Client: This site on a DUF3558 domain-containing protein from Nonomuraea mixes hydrophobic strands with charged side chains and loops. How does an 83-residue minibinder cover the oily surface while accommodating the charges?

The target sequence: MRLGATSRMFAAALVCSAVLTGCSGEPEPPPQAEATKKLVADGDAVATWLGPRVTGLTKERADGPDRNSSCGPDQQRRFYIAKGDFTDPSKENPLSLVGTLKGELLSRGYHDEVVDNLDLWEDDTSVAVLVDPEARLTFILFARADSKPNVTIVGKTECYPRAG

The starting binder: RERLARRFQPAFRILEAAFFDTAEGRREYERWTGSPEYRRVLESGDRDAQVEFLERFKDEVQRLFPSEVLEELFDLIIDLHRR

The two are predicted to dock like this:
């Protein structure tokens, strides 16, 4: 007839394993030069897509002691930073723009890390985080209509030992 | 009020995904998000309290792990919460 109420509990418990403890023995990241090459290629693809939609596009690549919220003093990471302002603000929607940039990165092996928080961002502001777990790369995408810069793209590598 | 609570937790998930990928960073993140104050501020739905909590978190993280990039992300998120 019926199996009882206990079956509901086990499904919820299994889903709560999102916290990746040290049990996985994190595999080694790709070499820094290889990760940096992909970071630049992916950042350039995003920036190329942005080019017609923004003015004053600046691009900045930095590796060094951005004494990182997450790197130790003997470590370093590379950044790819692109910023620009809407060419025609009346034709741009931050949520749609971030969604398109997200699609570009999804096609390049990234996963949307915080997909279900889109209702957090109003139509005039959007943020997304994309992670490539194999290359150990993260892109953070910002767009907002009400302040400058209207678009900010930040890519970063993992923390690597300082080359010296 | 419920909208503010929904913004507060996702804001922390964005910060975690973007910047807290070392043992020290994760430990500090977990110290803040596992605190009784975090829970009270979240459940209150109080915008000013949530902004103040984020500003204190930003200040501590910047003291421990200085980063211009992370500071920009914090500032963006805090601005979103002030609205």

Consultant: It lays helices 1 and 5 against the hydrophobic residues and forms salt bridges around them. The structures and all effects on binding discussed here are computed, not measured. Each variant is compared with the working design, the best so far.

Client: What do A11F and R13L in helix 1 do?

Consultant: The ranking hardly moves, so neither is kept. Binder F11 only grazes target L120, while L13 gives up the arginine's salt bridge to target D116, and the pose shifts. That bridge may be dispensable, or the changes may offset each other.

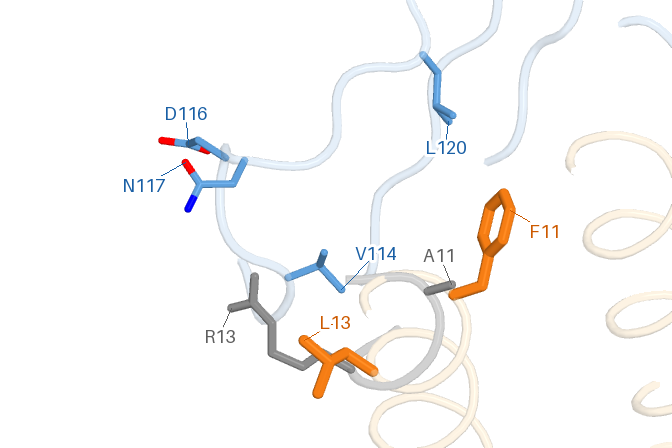
A11F and R13L near target D116 and L120, with old side chains gray, new ones orange and target residues blue, as in all close-ups. Throughout, dashed lines are the polar contacts of just the one model drawn; a bond that most other predictions lack is treated as absent in the text.

Client: And L73V with L76G, in helix 5?

Consultant: Computed binding goes up, and this becomes the working design. Binder position 73 moves from target F142 to I140, and G76 retains little of the leucine's contact with target F142 and R144. Binder V69 and L70 gain contacts with target I81 and F79, respectively. Smaller side chains may let the helix settle against the strands, though neither edit is isolated.

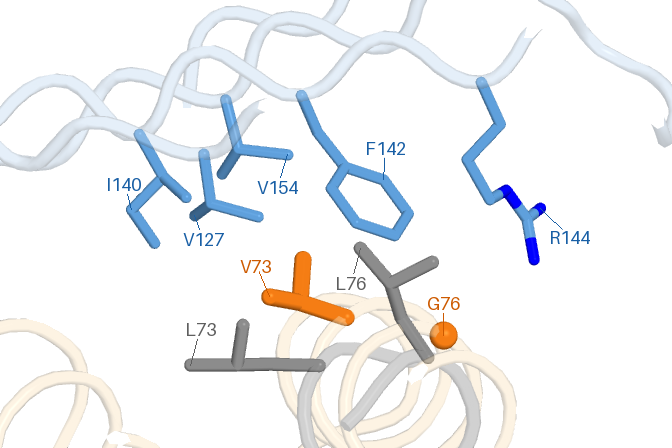
L73V and L76G with target I140, F142 and R144.

Client: How does A17E fare?

Consultant: It ranks lower and is dropped. The alanine rests against target E113 and V129. Glutamate keeps those contacts and gains a salt bridge to target R8, but puts its negative charge beside E113, and the pose shifts. Repulsion plausibly outweighs the new bridge.

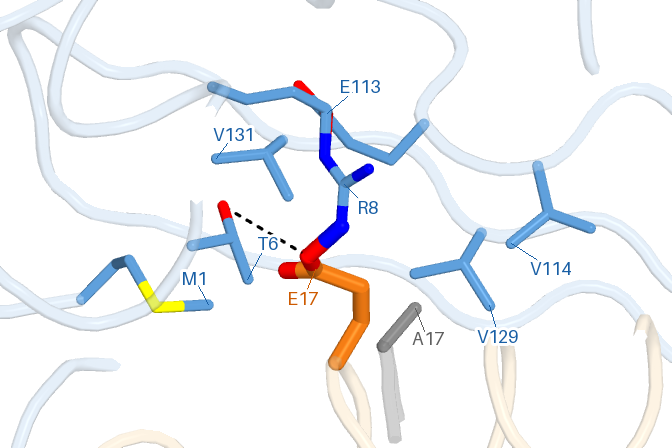
A17E with target R8, E113 and V129.

Client: What about A18N with E68R?

Consultant: Computed binding falls sharply, and the variant has no reliable placement on the target. In the working design, binder A18 sits against target I140 and makes a backbone hydrogen bond to K156, while binder E68 only skims target R67 and N68. A larger polar residue beside I140 could be costly, as could a positive charge near R67, but their effects cannot be separated.

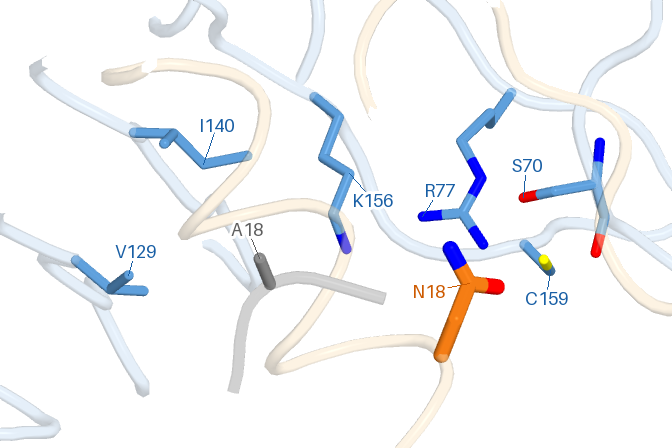
A18N, laid onto the earlier design's pose, with target V129, I140 and K156.

Client: What happens with G25L in helix 2?

Consultant: This ranks higher and is carried forward. The glycine has no lasting target contact, and the leucine merely brushes target S70 and R77. Elsewhere, binder F19 gains target R77 and F79, and binder A18 gains target V129, although L70 and V73 lose their recent contacts. Leucine favors a helix more than glycine does, so it may help by steadying the neighboring binder loop.

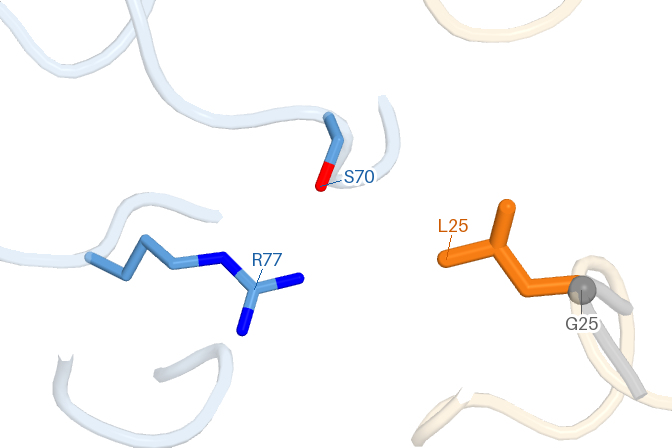
G25L with target S70 and R77.

Client: And L80I?

Consultant: Computed binding is essentially unchanged, so leucine stays. It contacts target W121, T125 and V127, whereas isoleucine contacts L120, V127 and F142. This hydrophobic patch seems to accept either shape.

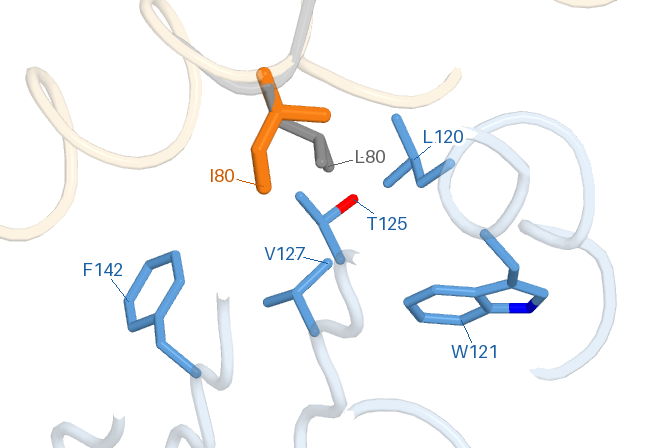
L80I among target L120, W121, T125, V127 and F142.

Client: What comes of T22V with E68D?

Consultant: The variant ranks far lower and is set aside. Binder T22 lies against target C159, but valine makes only glancing contact with it and with target S70 and R77. Binder D68, like the glutamate, hardly reaches the target. Binder F19 loses target R77 and F79, which suggests a disturbed loop, though this pair cannot show which edit is responsible.

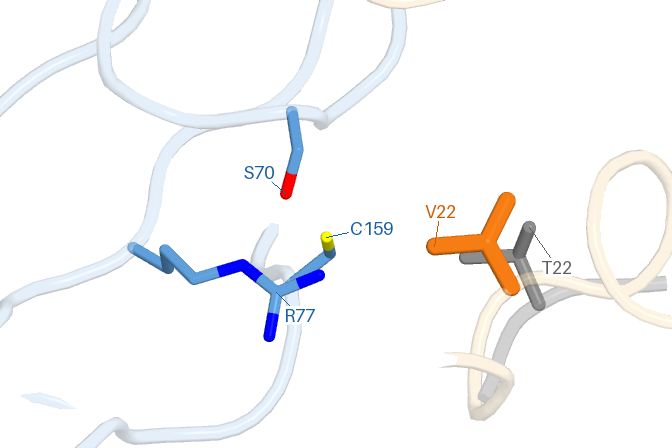
T22V with target S70, R77 and C159.

Client: And P10L with T22V?

Consultant: Computed binding goes down, so the working design stands. Binder L10 adds target W121 to the proline's contact with L120. However, V22 again has only a loose hold on target C159, binder F19 loses target R77, and binder P66 loses its backbone hydrogen bond to target S70. Losses around the loops may outweigh the added packing.

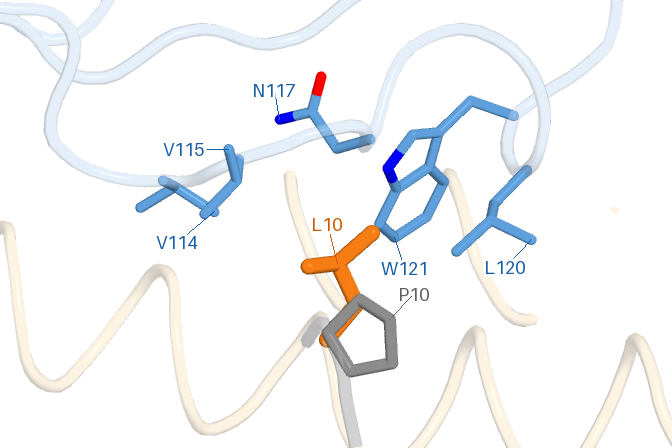
P10L with target L120 and W121.

Client: What do I14V and R83N give?

Consultant: The ranking is about level, and neither is adopted. Binder I14 contacts target V114, N117, W121 and V127, while valine keeps only V114. Binder N83 lacks the arginine's salt bridge to target D146. The contacts do not explain why these losses cost so little.

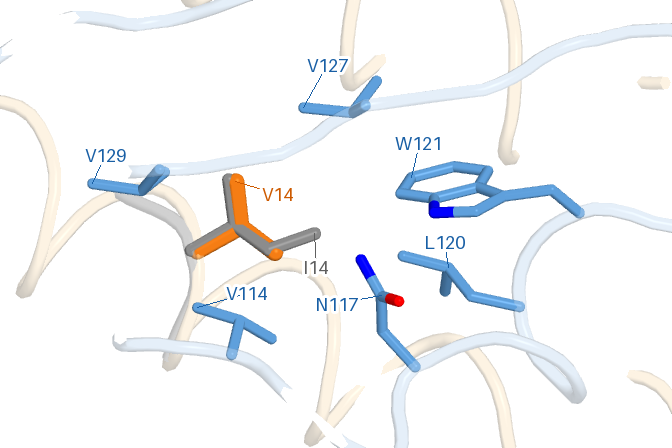
I14V with target V114, N117, W121 and V127.

Client: How about L25Y with E68D?

Consultant: There is a large drop in computed binding, and both are discarded. Binder Y25 presses on target S70, which leucine only brushes, and D68 remains peripheral. Binder F19 loses target R77, F79 and K156, even as helix 5 gains contacts. The larger ring may displace the loop, but E68D also appears in an earlier steep drop and could be responsible.

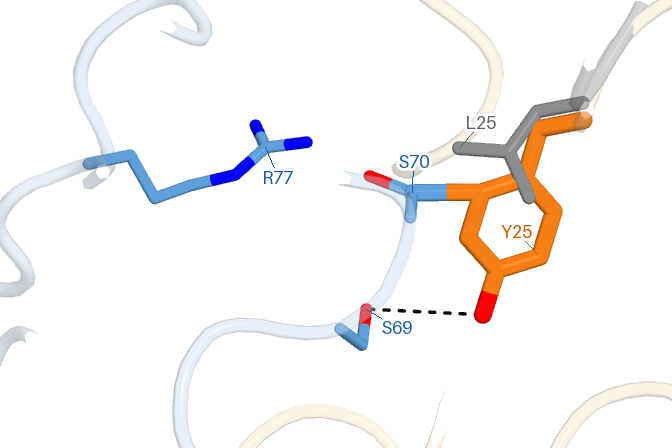
L25Y with target S69, S70 and R77.

Client: What is the result of R13E with S67W?

Consultant: It ranks much lower and is not kept. Binder position 13 only skims target V114 with either residue. Binder S67 hydrogen-bonds to the backbone of target N68 and nestles against S69 and S70. Tryptophan loses that bond and reaches target F79 and K156, while the pose shifts and binder F19 loses target R77 and F79. The ring may crowd F19, though the charge reversal could also contribute.

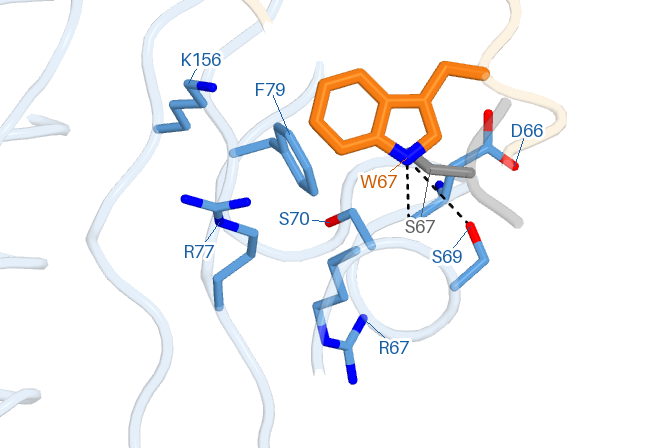
S67W with target S69, S70, R77, F79 and K156.

Client: And T22V by itself?

Consultant: Computed binding goes down steeply, so threonine stays. Once more, the contact with target C159 loosens and binder F19 loses target R77 and F79. The two side chains are similar in size, so threonine's hydroxyl probably helps organize this loop. This edit alone could account for the drops in both earlier variants containing it.

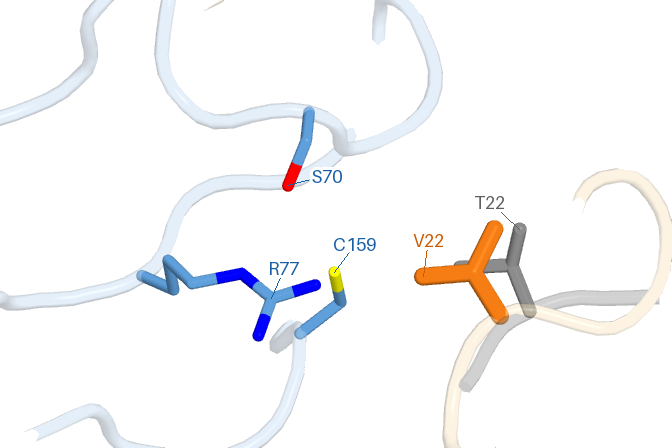
T22V alone, with target S70, R77 and C159.

Client: What about E68W with L80R?

Consultant: The variant ranks far lower, with no trustworthy pose, and is dropped. Binder E68 has only marginal contact with target N68, whereas binder L80 lies against target W121, T125 and V127. Putting a charge in that largely hydrophobic patch is a plausible cost. Still, every variant changing E68 also falls heavily, always with a second edit, so the cause remains open.

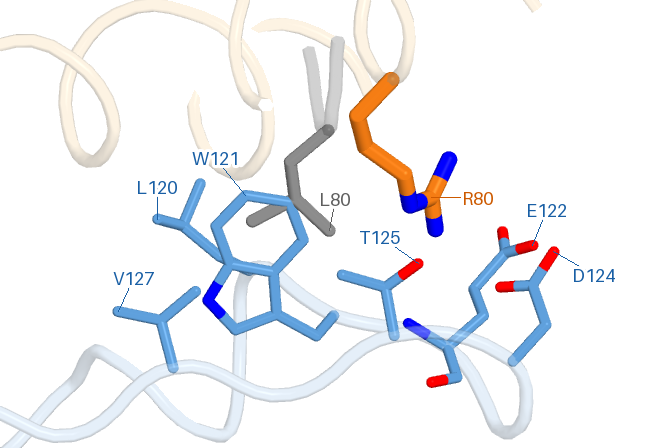
L80R with target W121, T125 and V127.

Client: How do R6K and D21F turn out?

Consultant: Computed binding drops a long way, and neither is retained. Binder position 6 trades a faint contact with target L120 for one with D119. Binder D21 forms salt bridges with target R77 and K156, while phenylalanine finds no stable contact, and binder F19 again loses target R77 and F79. Losing the acid between two positive groups is the likelier cause, though it is not isolated.

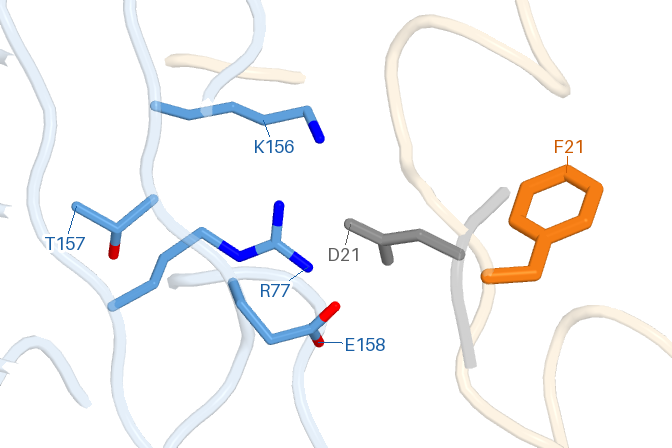
D21F with target R77 and K156.

Client: And P10L with I14F?

Consultant: The pair ranks higher and becomes the working design. Binder L10 again reaches both L120 and W121 on the target. Binder F14 keeps target V114, W121 and V127, gives up N117, and adds A128 and V129. Binder R3 also gains a hydrogen bond to the backbone of target L120. Fuller hydrophobic coverage probably helps, but neither edit appears alone, so the credit belongs to the pair.

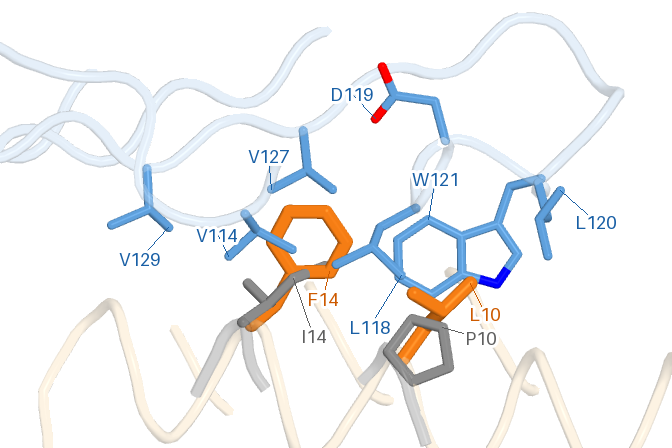
P10L and I14F with target V114, L120, W121, V127 and V129.

Client: What does F65Y do?

Consultant: It makes no real difference to the ranking, so phenylalanine stays. Both rings rest on target S70, and the added hydroxyl finds no evident partner. Elsewhere, binder R7 loses its contact with target W121.

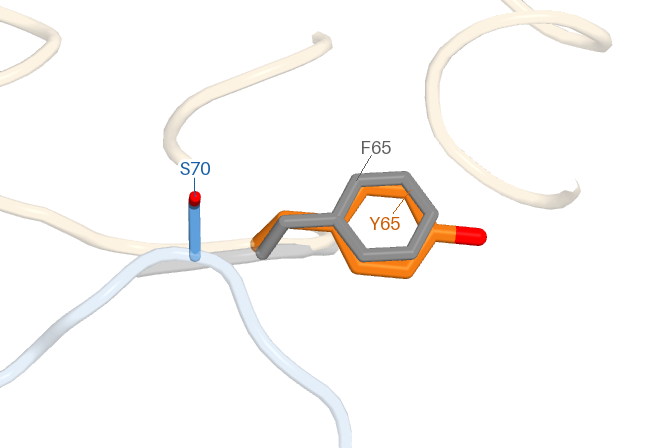
F65Y with target S70.

Client: Which design is best overall?

Consultant: The one carrying L73V, L76G, G25L, P10L and I14F. It ranks far higher than the start, and its predicted interface is confident.

Its sequence: RERLARRFQLAFRFLEAAFFDTAELRREYERWTGSPEYRRVLESGDRDAQVEFLERFKDEVQRLFPSEVLEEVFDGIIDLHRR

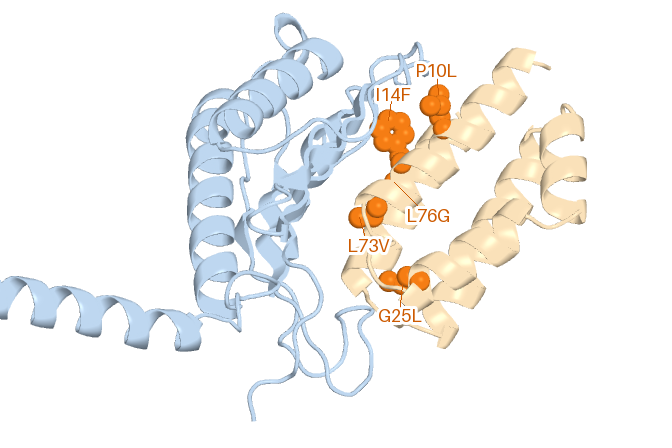
The final complex, with the target pale blue, the binder pale orange and side chains that differ from the start as orange spheres.

Client: So what does this target want from a binder?

Consultant: The predictions favor broad hydrophobic coverage of target V114, L120, W121, V127 and V129. Binder L10 and F14 supply it together, helped by leucine or isoleucine at 80. They also favor small residues at binder 17 and 18, and the smaller pair V73 and G76 near target F142, with binder V69 against target F79 and I81.

In the binder's loops, they favor an acid at 21 for target R77 and K156, threonine at 22 against target C159, and serine at 67 beside the target backbone. Leucine at 25 seems to support this region, where binder F19 lies against target R77 and F79. Losing one or both of those contacts repeatedly accompanies lower computed binding. Salt bridges from binder E72 and D79 to target K83 and R144 border the interface, though no variant tests them.

The clearest things to avoid are glutamate at binder 17, beside target E113, and valine at 22. Paired edits also argue, less firmly, against asparagine at 18, a charge at 80, bulky rings at 21, 25 or 67, and replacing E68.